A surface made of strands and loops poses an awkward chemical problem for a helical binder. On this target, a DUF1579 domain-containing protein from Bacteroidota, the site mixes greasy side chains with charged ones and with loops containing glycine and proline. A binder has to cover the nonpolar parts without stranding a polar group away from water or a partner. Here a 71-residue minibinder is altered step by step, and each variant is compared with the incumbent, the best design up to that point. Nothing has been assayed, so all structures and effects on binding are a model's predictions.

The target sequence, which may be one domain of the protein: MKRLLLMTCVSFMATLNLFAQNEGLKKIDFFIGEWELTTKASRPDGSVMMGKARTKAYYILDQSAIQDDFFALDANDKIVFRGTSIRSFNRQSGKYQIVWVMPGMTGITDISGVMSNGKLVTTGKGYDGNGEFLERFEYYNIEPNSYSFKMDRSYDGGKTWLVNFSSFEAKKVK

The starting binder, which the model cannot place on the target with confidence: NEFIEIIERLEEEVSNDDSLDRLVKAWLRFRLGIIYSAAYYAGGDDDEAVKFLLKEFLEEYASLRRQSRSR

The predicted pose of the binder on its target:
Amino acid sequence: MKRLLLMTCVSFMATLNLFAQNEGLKKIDFFIGEWELTTKASRPDGSVMMGKARTKAYYILDQSAIQDDFFALDANDKIVFRGTSIRSFNRQSGKYQIVWVMPGMTGITDISGVMSNGKLVTTGKGYDGNGEFLERFEYYNIEPNSYSFKMDRSYDGGKTWLVNFSSFEAKKVK
Amino acid sequence: NEFIEIIERLEEEVSNDDSLDRLVKAWLRFRLGIIYSAAYYAGGDDDEAVKFLLKEFLEEYASLRRQSRSR
Repeated sequence: MKRLLLMTCVSFMATLNLFAQNEGLKKIDFFIGEWELTTKASRPDGSVMMGKARTKAYYILDQSAIQDDFFALDANDKIVFRGTSIRSFNRQSGKYQIVWVMPGMTGITDISGVMSNGKLVTTGKGYDGNGEFLERFEYYNIEPNSYSFKMDRSYDGGKTWLVNFSSFEAKKVK
Repeated sequence: NEFIEIIERLEEEVSNDDSLDRLVKAWLRFRLGIIYSAAYYAGGDDDEAVKFLLKEFLEEYASLRRQSRSR
């Protein structure tokens, strides 16, 4: 009787935890799939640098997280570099916690976000080859086969911001 | 990796360039971070994509320095 009750309690607790994480992740499951990105970066003079990328996002760890693989492409669709994010839902904070990593980083990006008015809005701190930065961005116009992204970044602790520093339009690949 | 050494030297040069305003520095640092990741992913010193990105960066850096100095 004691062994059966203990195993039942452990099984119930594990099921509740997985269910709670899945409910949070479902709200951002628009990422799931394969996407073509048309990217833009704003130069200091206001002109735009155009680029291409591809992403693949999928559930990992028994639907406990979403992994999103990023492939930067050149004009000939050759992969120039790759990166990966892992997206999770923190039940204690009620926020999404997201990390980003790419080759040559000395750390990982630490990002948190919420769903607000049909948008995923995030803020974070990260590190690239030049050191620490702050970012704030959103995923918006979320549709079954498209979404938009825009980002601001600060390299001086939030005193000044590169507004619309990077953006992209995502289209789902069948 | 010679690209990594070049990029690290450029990072220091940009950081110490008093002719650049803060936003221009942040943009150039962003560009160098991308090139750094590409160089690391390539793993070698003759990758054509990394060479192109470095050439593009150097041209842009020179242009932005001229724009900053003309102010």

The first step is S37A, in the binder's second helix. It is favored by the calculation and becomes the incumbent. The design now settles into a definite position, with A37 against the target's F81. There is no reliable earlier pose to compare, but the chemistry suggests a reason: alanine sheds a hydroxyl that is costly to bury against an aromatic ring, and it also suits a helix better than serine does.

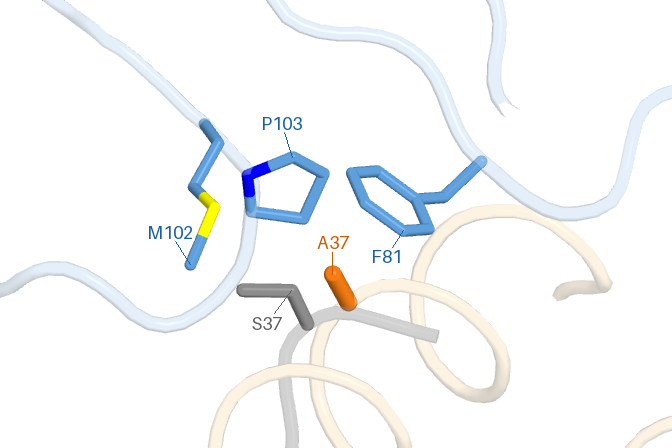
S37A near the target's F81, M102 and P103, with the old side chain in gray, the new one in orange and target residues in blue. These views use one predicted model apiece and draw its polar contacts as dashes; the discussion ignores those that don't recur across predictions.

Next door, A38W is strongly disfavored by the calculation. The binder's A38 rests against the target's V80, and with tryptophan in its place the model loses track of where the binder sits. A spot that a methyl group already reaches probably has no room for a double ring. The alanine stays.

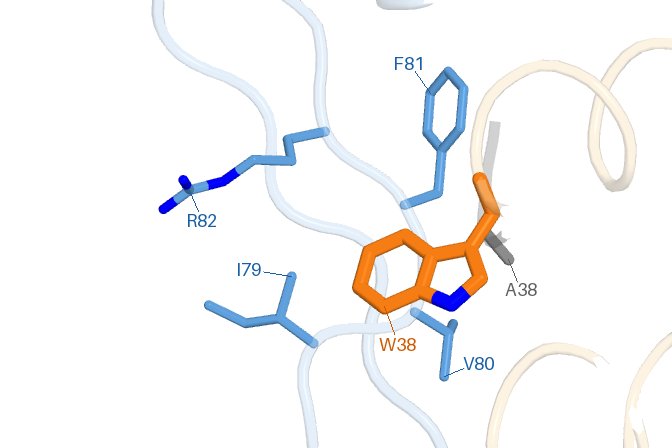
A38W beside target residues I79, V80, F81 and R82.

The calculation disfavors W27R, also in the second helix. The binder's W27 lies across the target's A41, S42, R43, P44 and M49, and the arginine variant has no dependable pose. Arginine is long, but it lacks the indole's broad nonpolar face, and it would bring a positive charge toward the target's R43. Either could account for the loss, and W27 is retained.

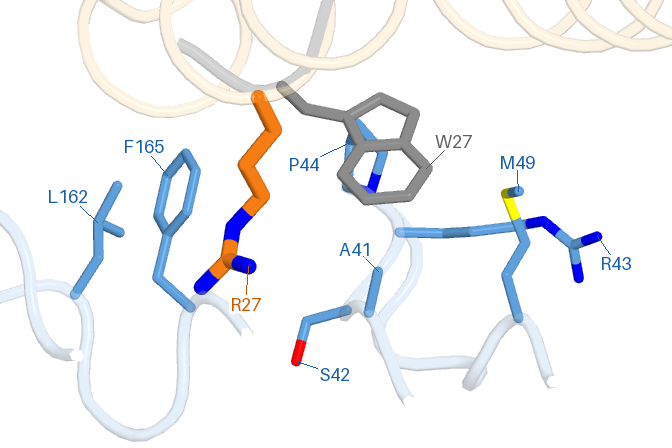
W27R with the target's A41 to P44, M49, L162 and F165.

A42L is favored by the calculation and is carried forward. The alanine makes no lasting contact with the target, whereas leucine reaches the target's V80. Meanwhile the binder's loop residue D46 forms a salt bridge with the target's K78, and two contacts fade: binder A38 with V80, and binder R22 with Y155. Position 42 is about a helical turn from 38, and extra bulk seems to fit here because it spans a gap.

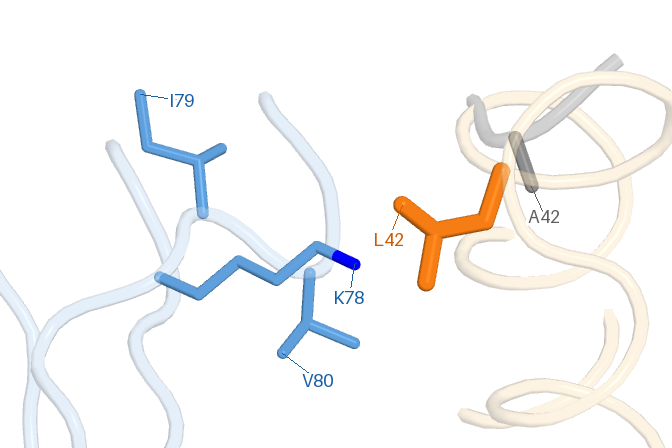
A42L next to the target's K78, I79 and V80.

Toward the other end of that helix comes A26I, which the calculation favors, making it the new incumbent. Alanine touches the target's Y155 and F165. Isoleucine keeps Y155 and trades F165 for N130, which it both leans against and engages in a backbone hydrogen bond. The binder's R29 also gains a hydrogen bond to N130, while its L23 and F30 let go of the target's L162 and A41, respectively. The larger side chain may seat this end of the helix in a way that lets polar groups pair up.

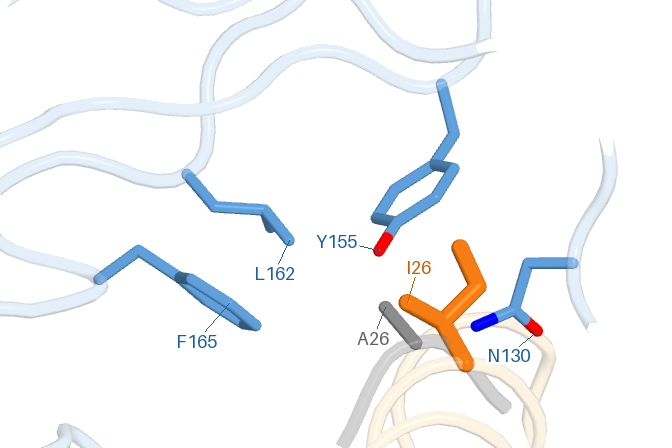
A26I among target residues N130, Y155, L162 and F165.

The combination R22K/R29N/Y40L is neither favored nor disfavored by the calculation, so the incumbent stands. All three mutations are in the second helix. Lysine at 22 only grazes the target's Y155 and D156, as arginine does. Asparagine at 29 preserves the contact with G129 and the hydrogen bond to N130, and leucine at 40 takes over tyrosine's contact with P103. The binder's L23 picks up the target's P44 and L162, and I26 also reaches L162, with no net benefit. Each replacement appears able to do its predecessor's job, though opposing effects could be cancelling.

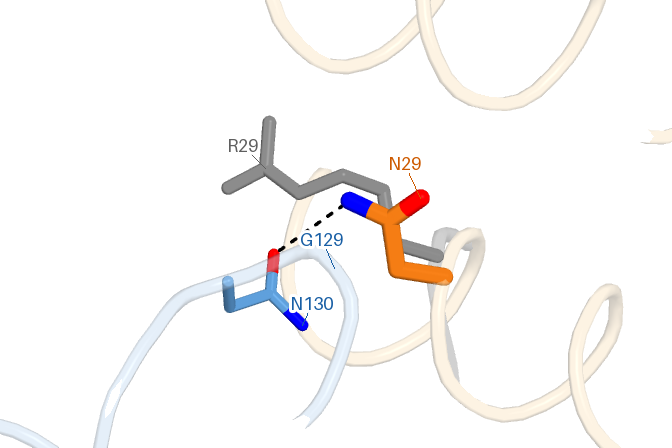
R29N, one of this step's mutations, beside the target's G129 and N130.

Taken alone, R22K leaves the calculation indifferent and is not adopted. Arginine's faint touch on the target's Y155 and D156 gives way to no persistent contact at all. The positive charge is conserved, and the original contact was probably too marginal to be missed.

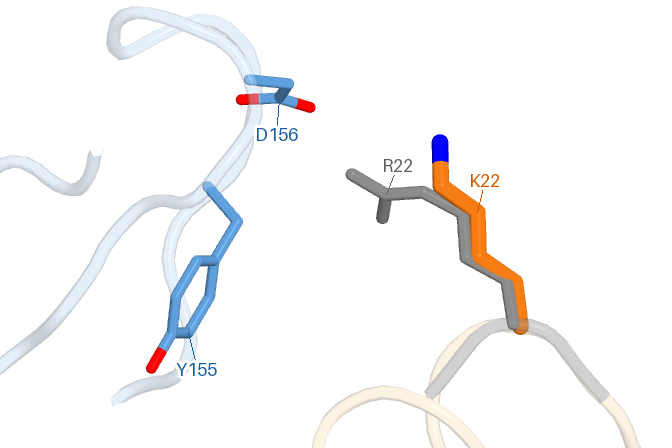
R22K near the target's Y155 and D156.

In the third helix, E60K is heavily disfavored by the calculation. The binder's E60 forms a salt bridge with the target's R43, and lysine puts a like charge right against that arginine. It does find a new salt bridge, to the target's D45, but this apparently falls well short of compensating. The binder's W27 shifts too, gaining a hydrogen bond to the backbone of S42 while losing A41 and M49. The glutamate is kept.

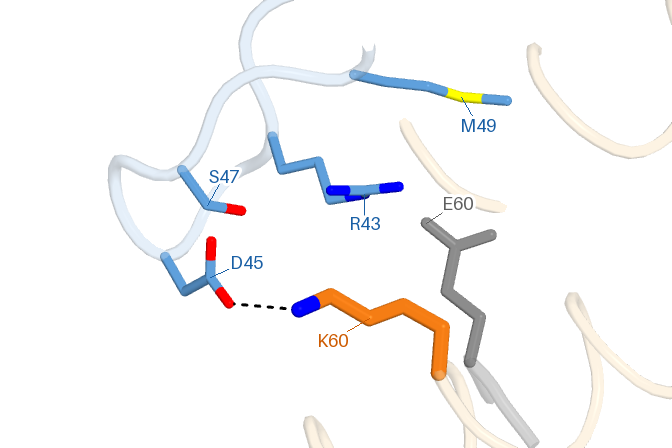
E60K with target residues R43, D45, S47 and M49.

E11T/S19E/L64F is favored by the calculation, and all three mutations enter the incumbent. Position 11 in the first helix and position 19 in the following loop have no regular contact with the target, before or after. In the third helix, L64 only brushes the target's D45, whereas F64 lies against R43, P44 and D45. A flat ring is a good match for proline and for the nonpolar stem of arginine, so L64F is the most visible explanation. It is not tested alone, however, and the other two may contribute through the binder's fold or charge.

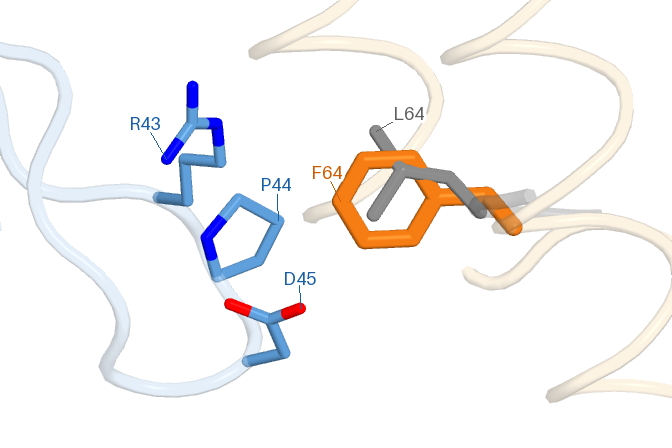
L64F, one of this step's mutations, against the target's R43, P44 and D45.

With A49I, in the third helix, the calculation shows no real preference, and the alanine remains. Isoleucine reaches the target's K78 and V80, which alanine does not, and the binder's A38 regains V80. But the binder's L42 loses V80 and its A37 loses P103. The mutation seems to redistribute the packing without improving it.

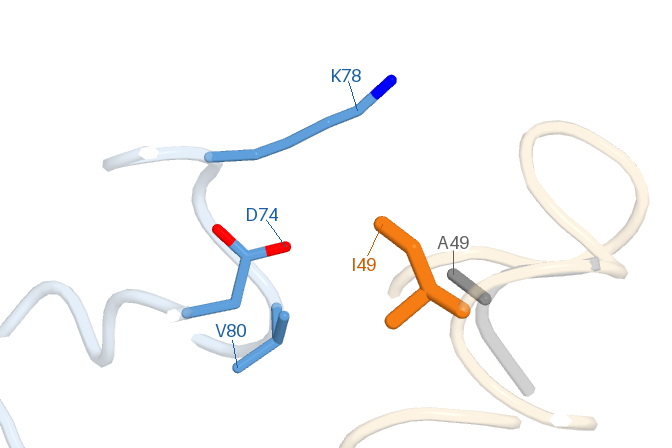
A49I near the target's D74, K78 and V80.

F64W also comes out level in the calculation. Tryptophan covers the same target residues as phenylalanine, R43, P44 and D45, while farther away the binder's D46 loses its packing against K78. Either aromatic appears to serve, and the incumbent keeps F64.

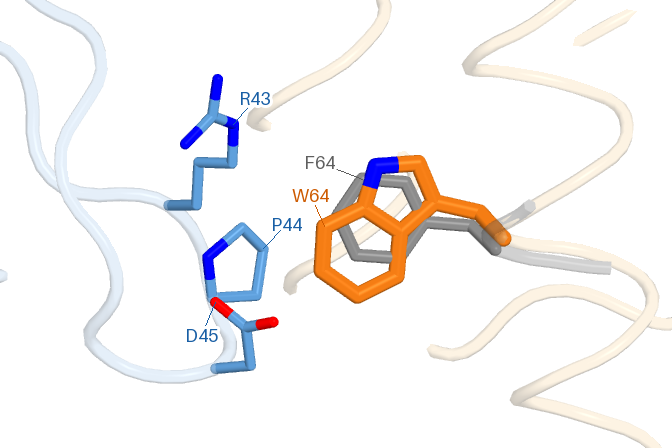
F64W alongside target residues R43, P44 and D45.

Back in the second helix, K25E is disfavored by the calculation and is dropped. Both lysine and glutamate merely skim the target's N130, and the binder's R29 even gains a hydrogen bond to the backbone of G129. The contacts do not explain this result. Reversing the charge might affect longer-range electrostatics or the binder's own stability, but that is conjecture.

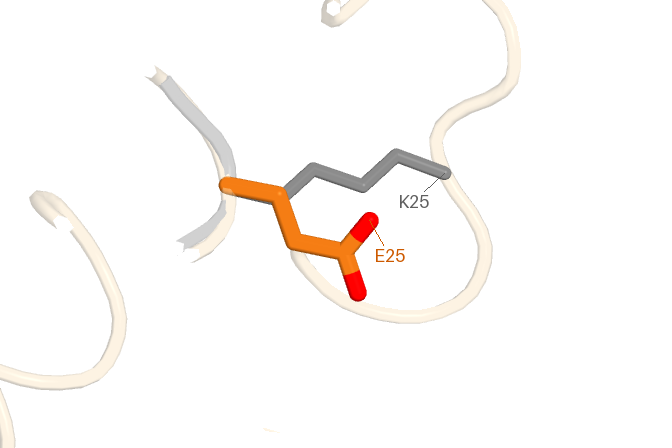
K25E on the binder, with no target residue near enough to be drawn.

The calculation disfavors E60I, so glutamate again stays. The salt bridge to the target's R43 is gone, and isoleucine makes only glancing contact with R43 and M49. The binder's W27 once more takes up a hydrogen bond to the S42 backbone, this time giving up its packing against A41 and S42. A neutral residue here does harm and a positive one does much more, which is the order expected if pairing with R43 matters.

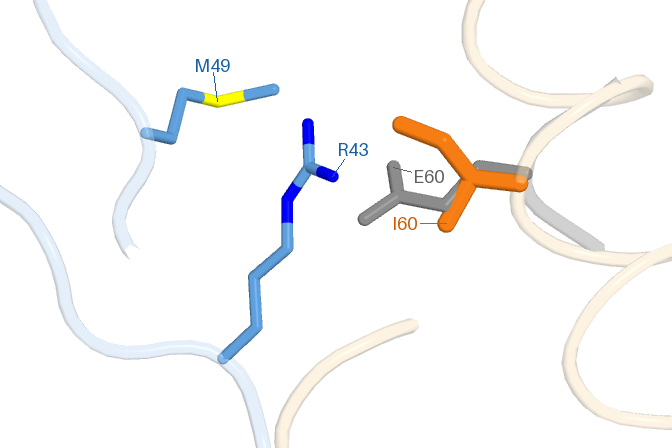
E60I beside the target's R43 and M49.

F3N/R31L/L53F is sharply disfavored by the calculation and is discarded. In the incumbent, F3 in the first helix and L53 in the third have no consistent contact with the target, while R31 in the second lies against the target's M49. The variant cannot be placed reliably. Changes at 3 and 53 could disturb the binder's fold, and the change at 31 could disturb the interface, but this step cannot separate them.

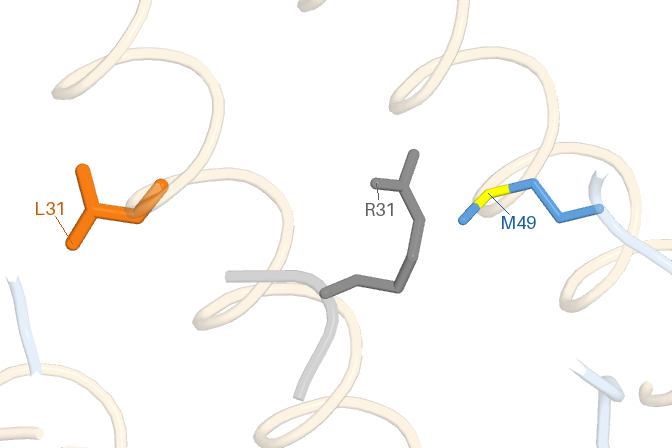
R31L near the target's M49, with the triple variant laid onto the earlier design's pose.

R31L by itself is strongly disfavored by the calculation too. The pose again becomes uncertain, so this mutation is enough to do such damage, though that does not clear F3N or L53F. Leucine might look a natural partner for the target's M49, and the one contact seen for arginine does not explain why it fails. Arginine's reach or its charged tip may matter, and R31 stays.

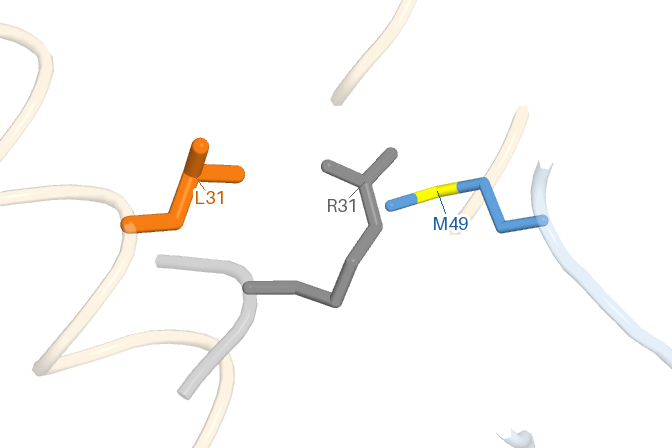
The single mutation R31L near the target's M49, laid onto the earlier design's pose.

Y36V, in the second helix, makes little difference to the calculation and is not kept. Valine touches the target's G104 just as tyrosine does. Glycine has no side chain, so the contact is with loop backbone, and a much smaller residue seems sufficient to make it.

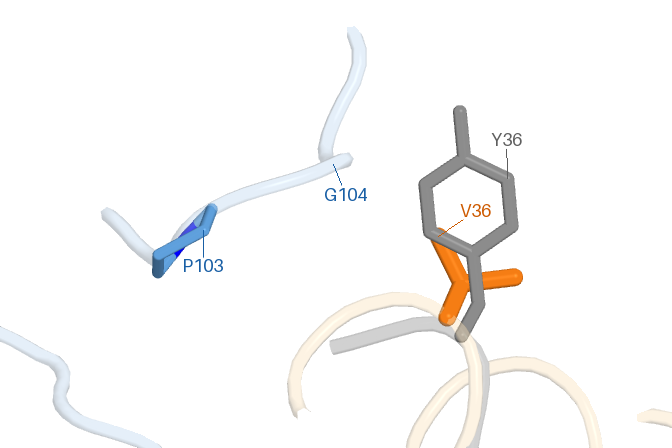
Y36V next to the target's P103 and G104.

The calculation is similarly neutral on Y36F, and the incumbent is unchanged. Phenylalanine maintains the contact with the target's G104. Together with the valine result, this suggests that neither the hydroxyl nor the ring is essential at this position.

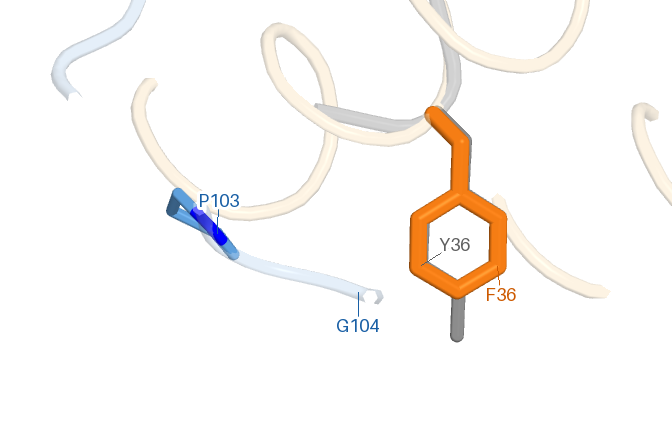
Y36F next to the target's P103 and G104.

The best design overall carries E11T/S19E/A26I/S37A/A42L/L64F. The calculation favors it over the start by a wide margin, and its interface is predicted with confidence.

Its sequence: NEFIEIIERLTEEVSNDDELDRLVKIWLRFRLGIIYAAAYYLGGDDDEAVKFLLKEFLEEYASFRRQSRSR

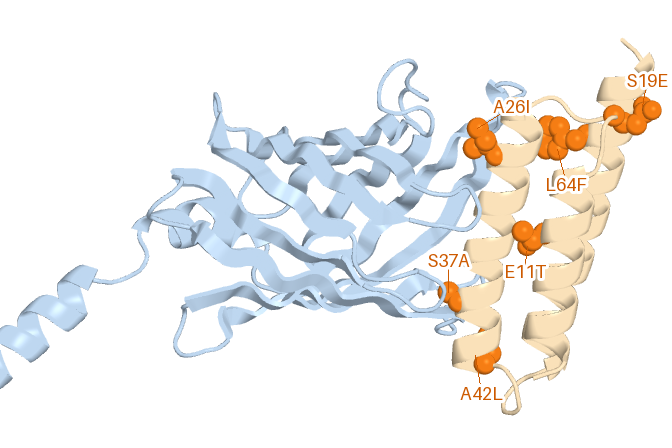
The whole final complex, with the target in pale blue, the binder in pale orange and the side chains that differ from the start as orange spheres.

What the predictions favor on this target is a largely nonpolar second helix with side chains sized to each spot. The binder's W27 supplies a broad aromatic face for the target's A41 to P44 and M49. Small alanines suit position 37, against F81 and P103, and position 38, while larger aliphatic residues suit 26, by N130 and Y155, and 42, by V80. The binder's V24, F30, I34 and Y41 complete this face, meeting the target's P44, F165, F81 and the I79 to R82 stretch respectively, though none was varied.

Around that face, the predictions favor an acid at binder position 60 for the target's R43, along with R31 against M49 and K25 left as it is. Phenylalanine and tryptophan do equally well at 64, over R43 to D45. The modelled interface also has a salt bridge from binder D46 to target K78, and hydrogen bonds from R29 to N130 and from Q67 to D45. Positions 22, 36 and 49 tolerate the replacements tried, as do 29 and 40 in combination. The changes to avoid for predicted binding are great bulk at 38, leucine at 31 and a positive charge at 60, followed by arginine at 27, an acid at 25 and a nonpolar residue at 60.